Target, the bacterioferritin-associated ferredoxin of Gammaproteobacteria: MFVCICNGVTDTQIRSAVEEGIVSSYKSLTKTLDVGTCCGKCKSCAKDILREAVQDNSYQQSFSNGLVLASYPA

Starting antibody Fv: VH: QVQLVQSGAEVKKPGASVKVSCKASGYNSDRGSTHWVRQAPGQGLEWMGRIARDPGLDKYAPRLQDRVTMTRDTSTSTVYMELSSLRSEDTAVYYCARYGYGHRLYWGQGTTVTVSS VL: DVVMTQSPLSLPVTLGQPASISCKSSQSLTDEDGGRDLNWFQQRPGQSPRRLIYWASRRDSGVPDRFSGSGSGTDFTLKISRVEAEDVGVYYCMQHVGEFWTFGQGTRLEIK

Structure prediction before any mutation:
């Protein structure tokens, strides 16, 4: 699904950038994928997807042992 | 566990090119971007760029973008960094670093490239 | 270009004593939601670099809890609560807020 129609950015692209270790903050996301630089209407949606992806990536360390463990952000 | 093994040391003349390989092994070794970082003798670390699974996320450092190319061979889990038009100041140890699951970061052992006239 | 400046560049420390390394950036590394795009790396003599801290304060897997990171905006700090002999090496901060990543110059930690 497109998150930023102006720049053609999808939720999958945001999640991929987080998974690959390239972005972890909204500031780096806007500079890497040009999210929110055109019209700004996608900012809230992009932040929600980014926050979810960062949280999911943090939990994946537990998957290496075959279990999912809940963790709380600091 | 991911291991990154780089190709061996190279001695080159100015104006030549060098191609350094970085092969990943272990489960989950095909995930994440690979970065290249170099370190001239007695100097600090310099980021050269990255190659990602999504080519739209590839990026080269501006100082090197005219001379550096990074490529991937997914069938062998190997990434290559090629630096052309070599100069004596390109003498350095070249490291690859690769992201894996859980935001983990793995490093290769380094490849010494010596450029001498 | 985001310039990263470390201090001190040379840090002699007595075993068992604390150590503190400062890193300052030319631009804020903190976004409006509190995200911080700052890493700390250790390079022991003759070895590849190793990440210690990511997102300014999160310890990487296997990093002893005597290492801690803090800071926001343009000012960041790496602390070692009790220096051990194995901590000898060079420490680098790195920003990843921009499209191009940059390292600080490094801080060489030595045992007095």
């Amino acid at each position: 699904m497109f998150v930023c129609i102006c720049n053609g950015v999808t939720d999958t692209q945001i999640r991929s950038a987080v998974e690959e270790g390239i972005v972890s903050s909204y500031k780096s996301l806007t500079k890497t994928l040009d999210v929110g630089t055109c019209c700004g209407k996608c900012k809230s949606c992009a932040k929600d997807i980014l926050r979810e992806a960062v949280q999911d990536n943090s939990y994946q360390q537990s998957f290496s042992n075959g279990l999912v463990l809940a963790s709380y952000p600091a | 566990q991911v291991q990154l093994v780089q190709s061996g040391a190279e001695v080159k003349k100015p104006g030549a090119s060098v191609k350094v390989s970085c092969k990943a092994s272990g489960y989950n070794s095909d995930r994440g971007s690979t970065h290249w970082v170099r370190q001239a003798p007695g100097q600090g670390l310099e980021w050269m760029g990255r190659i990602a699974r999504d080519p739209g996320l590839d990026k080269y450092a501006p100082r090197l973008q005219d001379r550096v190319t990074m490529t991937r061979d997914t069938s062998t889990s190997t990434v290559y960094m090629e630096l052309s038009s070599l100069r004596s100041e390109d003498t350095a140890v070249y490291y690859c670093a690769r992201y894996g699951y859980g935001h983990r970061l793995y490093w290769g052992q380094g490849t010494t490239v010596t450029v001498s006239s | 270009d985001v310039v990263m400046t470390q201090s001190p560049l040379s840090l002699p420390v007595t075993l068992g004593q604390p150590a503190s390394i400062s890193c300052k950036s030319s631009q804020s590394l903190t976004d409006e939601d509190g995200g911080r795009d700052l890493n700390w790396f250790q390079q022991r003599p003759g070895q590849s670099p190793r990440r210690l801290i990511y997102w300014a304060s999160r310890r990487d897997s296997g990093v002893p809890d005597r290492f801690s990171g803090s800071g926001s905006g343009t000012d960041f700090t790496l602390k070692i609560s009790r220096v051990e002999a194995e901590d000898v090496g060079v420490y680098y901060c790195m920003q990843h807020v921009g499209e191009f990543w940059t390292f600080g110059q490094g801080t060489r930690l030595e045992i007095k």

The site centered on a target loop, G21 to S25, and its flanking helices. The heavy chain gathered around acidic E20 and hydrophobic I22, while the light chain faced S24, S25 and the lysines K27, K43 and K47. Every structure and binding effect described here was predicted by computation, not measured.

Antibody residues are marked heavy or light and numbered sequentially along each chain; unmarked residues are the target's. Each mutant was built on the current lead, initially the starting design, and compared with it.

## Mutant 1

Heavy H103->D replaced a histidine that grazed G21 and N57, and light S28->Y a serine whose backbone hydrogen-bonded to K27. The ranking was essentially unchanged, and neither swap was kept. The aspartate remained marginal, and the tyrosine preserved the bond, presumably because a backbone contact needs no particular side chain.

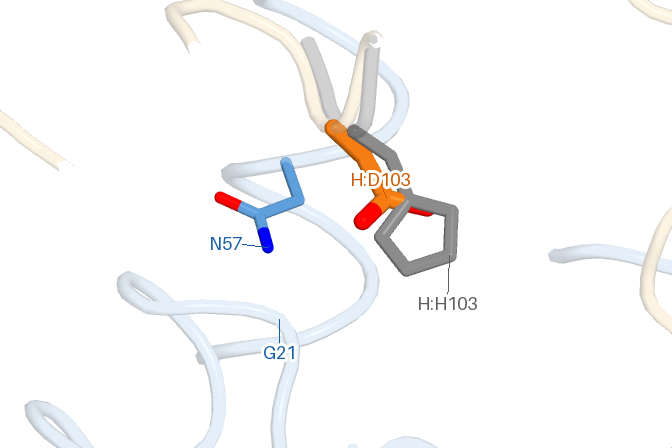
Heavy H103->D near G21 and N57, with the old side chain gray, the new one orange and target residues blue. Each close-up shows one of several predicted models, with close polar atoms joined by dashes; a bond that most other predictions lack is treated as absent in the text.

## Mutant 2

Heavy T34->V altered a residue without steady target contact, and heavy R104->Y one that brushed Q61 and S64. The mutant ranked lower and was set aside. It had no reliable bound structure, and such faint original contacts did not explain the decline.

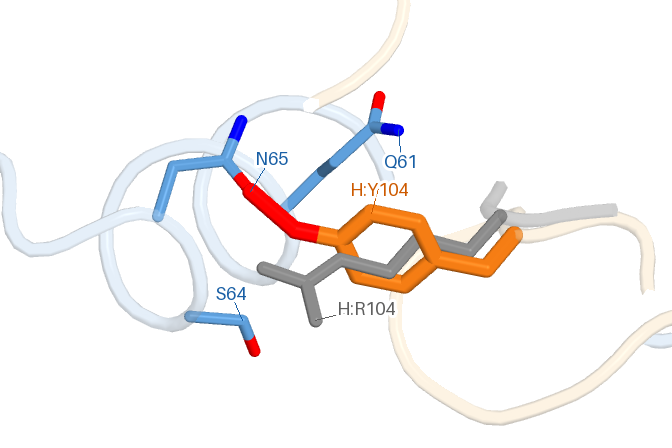
Heavy R104->Y near Q61, S64 and N65.

## Mutant 3

Heavy S33->N changed a serine that hydrogen-bonded with E20 and touched I22, while heavy Y99->V removed a ring lying against E20 and G21. The pair was predicted to impair binding severely. No dependable complex emerged. Asparagine may have crowded the loop, or valine failed to reach it.

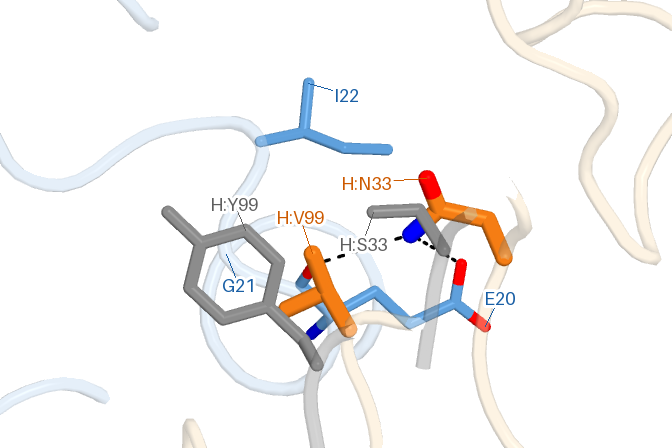
Heavy S33->N and heavy Y99->V with E20, G21 and I22.

## Mutant 4

Heavy L57->G removed a leucine resting against A17, I22 and L33. Light W55->Q replaced a tryptophan that hydrogen-bonded to S24 and covered S24 and V54. This was a far poorer predicted binder. Its placement was uncertain, plausibly because both chains had surrendered nonpolar surface.

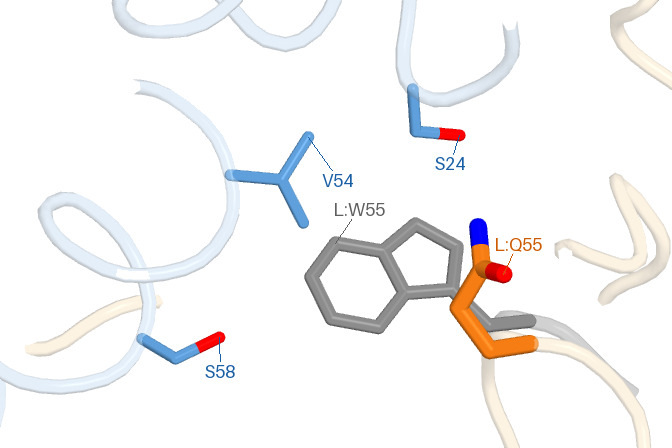
Light W55->Q, overlaid on the earlier pose, with S24, V54 and S58.

## Mutant 5

Heavy R53->N changed an arginine that met E20 through packing and a backbone hydrogen bond. Light D31->I replaced an aspartate bonded to the Y26 backbone and lying against K27. The mutant ranked far lower, with no clear binding mode. Isoleucine's side chain cannot hydrogen-bond, a possible cause, though neither swap was tested alone.

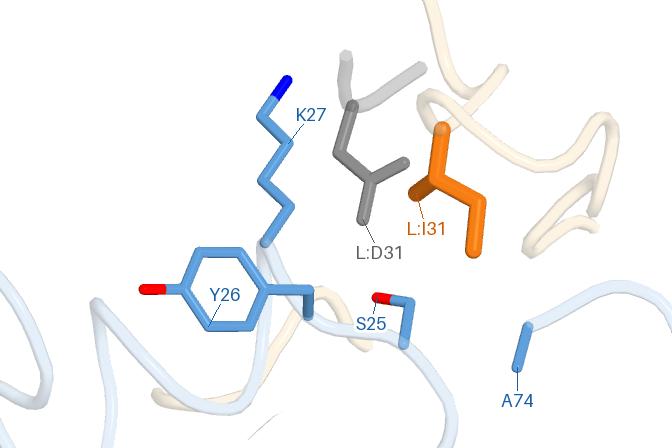
Light D31->I beside S25, Y26 and K27.

## Mutant 6

Heavy S33->Y enlarged the serine beside E20 and I22, and light W55->G stripped away the ring over S24 and V54. The combination was computed to be strongly unfavorable. The antibody could not be placed reliably; crowding at one position and a cavity at the other were both plausible.

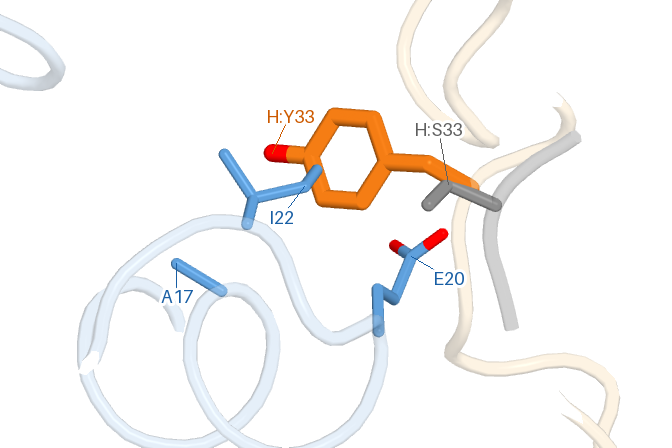
Heavy S33->Y, overlaid on the earlier pose, with A17, E20 and I22.

## Mutant 7

Heavy L57->E put a charge where leucine had met A17, I22 and L33, and light H96->Y enlarged a histidine skimming S24 and S28. Predicted binding deteriorated sharply, leaving the starting design as the current lead. No convincing structure resulted, but burying a carboxylate in a nonpolar patch would probably be costly.

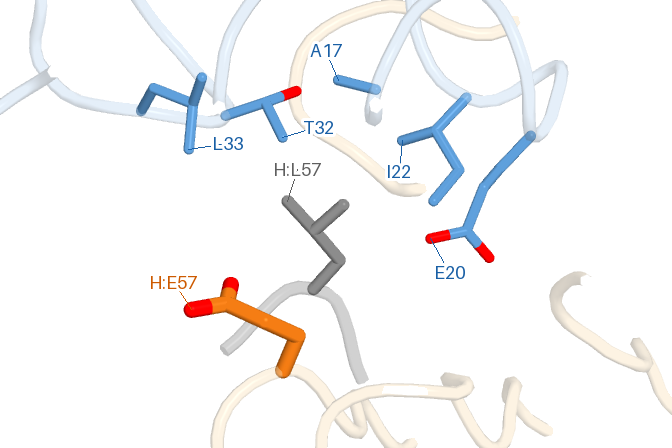
Heavy L57->E, overlaid on the earlier pose, with A17, I22 and L33.

## Mutant 8

Light G98->D and light E99->N changed neighbors in CDR-L3 that had only grazed K31. The modelled interface improved, and this mutant became the current lead.

Light N99 settled against T32, while light D98 stayed at the fringe of K31. Elsewhere, heavy H103 gained a hydrogen bond to the V18 backbone, and heavy R53 lost hold of E20. The short amide may have suited T32 while the aspartate kept a negative charge near the lysine.

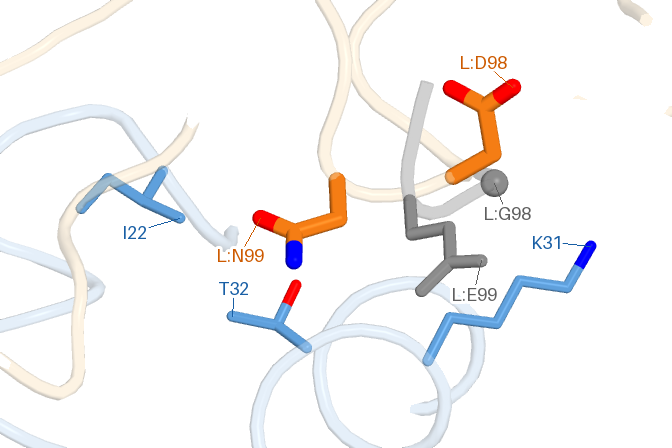
Light G98->D and light E99->N with I22, K31 and T32.

## Mutant 9

Heavy Y27->L replaced a ring touching Y72, and light N99->L the asparagine against T32. The result was a poorer predicted binder and was dropped. Heavy L27 found no steady partner, and light L99 leaned on K31 instead of T32. Either lost contact could have been responsible.

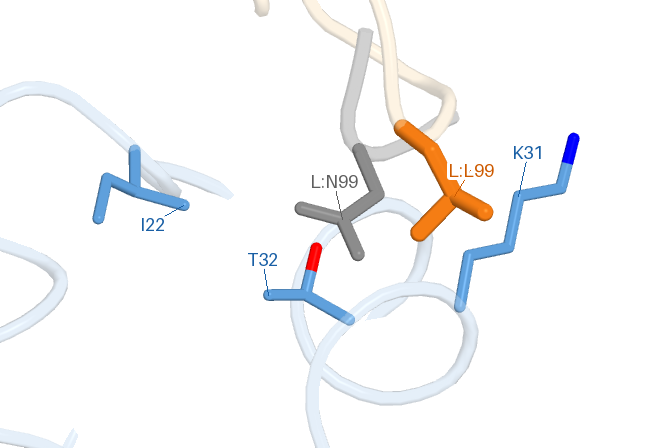
Light N99->L with I22, K31 and T32.

## Mutant 10

Heavy Y99->G removed the ring against E20 and G21. Light H96->T shortened a histidine that, in the current lead, touched V23 and hydrogen-bonded to S24 and the I22 backbone. The mutant ranked far lower. It gave no trustworthy complex, perhaps because both swaps withdrew support from the central loop.

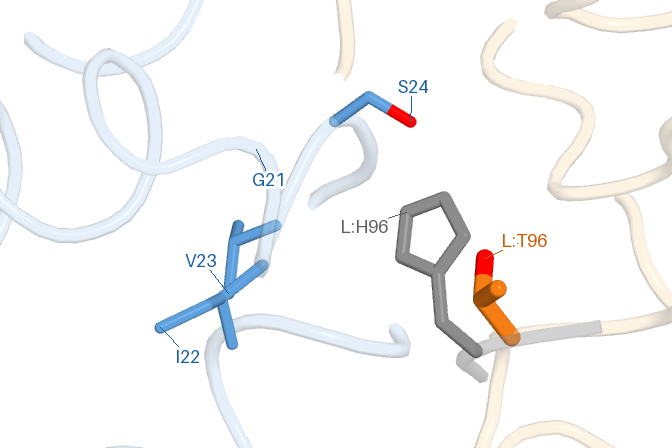
Light H96->T with G21, I22, V23 and S24.

## Mutant 11

Light S61->L replaced a serine hydrogen-bonded to Q61 and N65, and light V97->N a valine against K27. Together they were predicted to impair binding. The bound arrangement was unresolved; losing either the hydroxyl or the nonpolar contact with the lysine may have mattered.

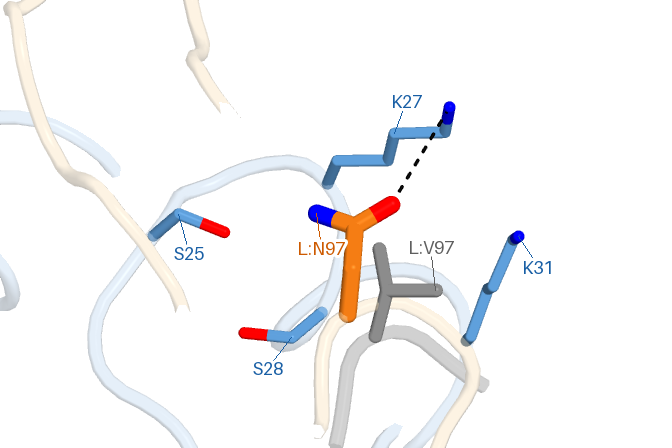
Light V97->N with S25, K27, S28 and K31.

## Mutant 12

Light G35->R added a long side chain where glycine had skimmed S24 and S25. Light H96->T again removed the histidine engaging I22, V23 and S24. The pair was computed to be favorable, and both swaps were carried forward.

The antibody shifted, with light R35 hydrogen-bonding to the S24 backbone and lying against S25, while light T96 merely brushed S28. Heavy S33 regained its contact with I22, and heavy R53 its bond to E20. The arginine's reach plausibly helped, although it was not tested alone. Because threonine was tolerated here, heavy Y99->G became the likelier culprit in mutant 10.

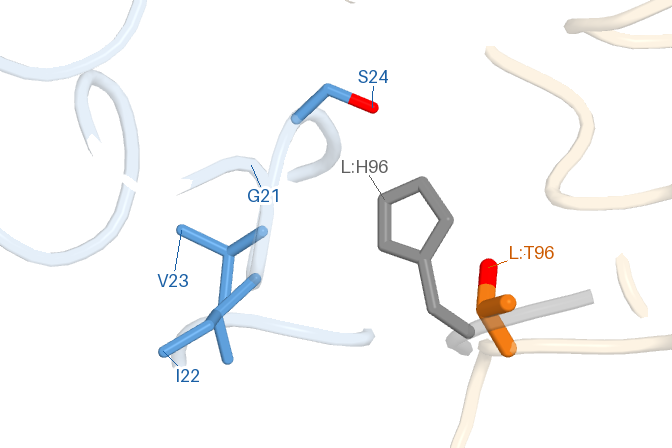
Light H96->T beside the target loop from G21 to S24.

## Mutant 13

Heavy N28->G and light T30->Q altered residues in glancing contact with S64 and K27, respectively. Predicted binding stayed about level, and the current lead stood. The glycine made no steady contact and the glutamine remained peripheral. A salt bridge from heavy R31 to E19 disappeared without evident cost.

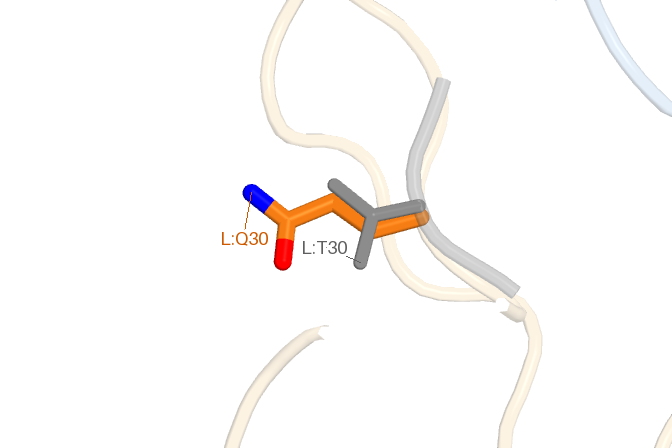
Light T30->Q, with no target residue close enough to draw.

## Mutant 14

Light S28->T changed the serine whose backbone bonded to K27, and light D33->E lengthened an acid paired with K47. The mutant ranked about the same and was not kept. The backbone bond persisted, and the glutamate bridged both K47 and R51. The added salt bridge may have done little more than repay the cost of shedding water.

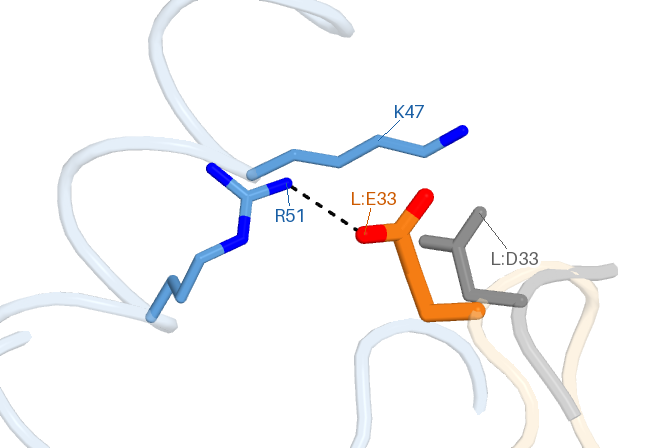
Light D33->E with K47 and R51.

## Mutant 15

Heavy G102->Q replaced a glycine at the edge of N57 and Q61, and light E32->W a glutamate salt-bridged to K43 and K47. The modelled interface deteriorated. In a shifted pose, the tryptophan lay against Y26, K47 and R51, and the glutamine's backbone bonded to N57. These contacts apparently did not make up for the lost charge pairing or the rearrangement around E20 and I22.

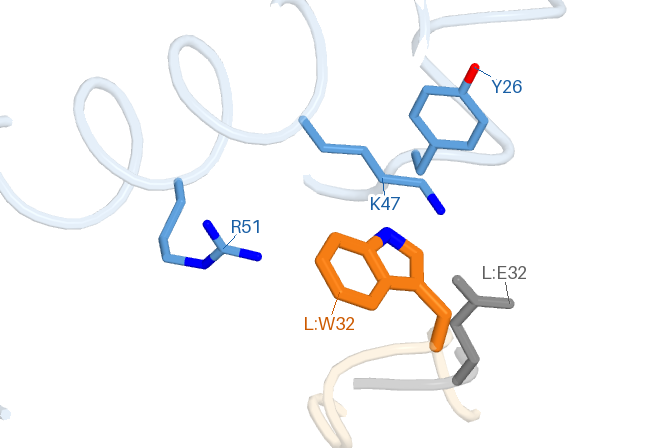
Light E32->W with Y26, K47 and R51, the old binder overlaid on the new pose.

## Mutant 16

Heavy R53->D reversed the charge of a residue against E20, and light N99->Q lengthened the amide touching T32. The swaps were computed to be highly unfavorable and were discarded. No reliable complex showed why, but repulsion between the new aspartate and E20 was a reasonable suspect.

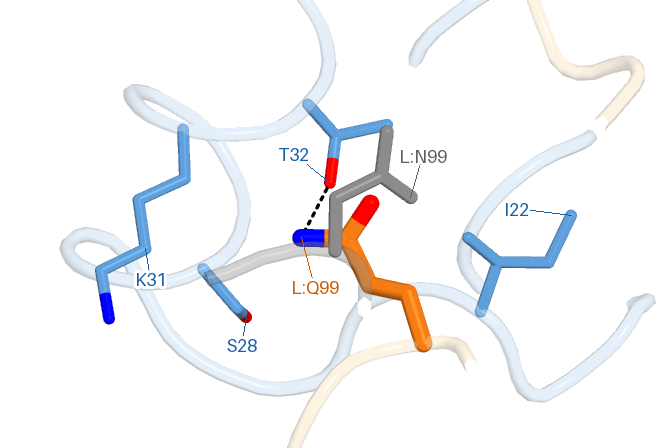
Light N99->Q with I22, S28, K31 and T32.

## Mutant 17

Heavy H103->F replaced a histidine that now only grazed G21, S24 and N57. Light D31->S shortened the aspartate that touched S25 and K27 and bonded to the Y26 backbone. The mutant ranked higher and became the current lead.

The phenylalanine nestled among V18, G21, S24, V54 and N57, suggesting that a nonpolar ring suited this partly hydrophobic surface. The serine hydrogen-bonded to the backbones of both Y26 and K27, and nearby light D33 traded its K47 salt bridge for contacts with Y26. Either swap, or both, could have supplied the gain.

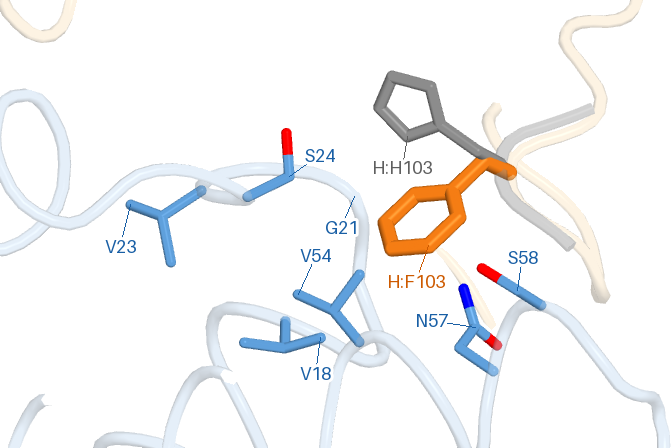
Heavy H103->F among V18, G21, S24, V54 and N57.

## The resulting design

Mutant 17 was the best overall, ranking far above the start with a confidently modelled interface. It carried heavy H103->F and, in the light chain, D31->S, G35->R, H96->T, G98->D and E99->N.

Its sequence: VH: QVQLVQSGAEVKKPGASVKVSCKASGYNSDRGSTHWVRQAPGQGLEWMGRIARDPGLDKYAPRLQDRVTMTRDTSTSTVYMELSSLRSEDTAVYYCARYGYGFRLYWGQGTTVTVSS VL: DVVMTQSPLSLPVTLGQPASISCKSSQSLTSEDGRRDLNWFQQRPGQSPRRLIYWASRRDSGVPDRFSGSGSGTDFTLKISRVEAEDVGVYYCMQTVDNFWTFGQGTRLEIK

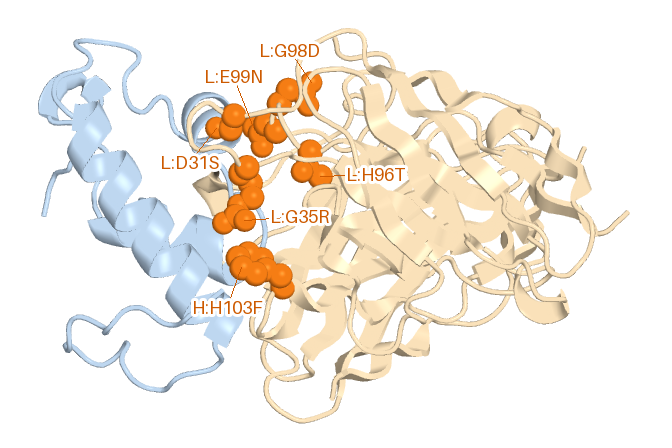
The whole final complex, with the target pale blue, the binder pale orange and side chains that differ from the start as orange spheres.

## What the target favored

Because swaps came in pairs, preferences at single positions remained inferences. Around E20 and I22, the predictions favored a small serine at heavy 33, arginine at heavy 53, a hydrophobic leucine at heavy 57 and an aromatic ring at heavy 99. Near S24 and V54, they favored rings at heavy 103 and light 55.

From S24 to K27, they favored side chains able to hydrogen-bond to the target backbone, such as serine at light 31 and arginine at light 35. An acid at light 32 suited K43 and K47, and a short amide at light 99 suited T32.

Changes at the rim and an extra salt bridge offered no evident gain. The predictions argued against enlarging heavy 33, trimming the large packing residues, putting acids at heavy 53 or 57, and exchanging the polar side chains at light 31, 32 or 99 for hydrophobic bulk.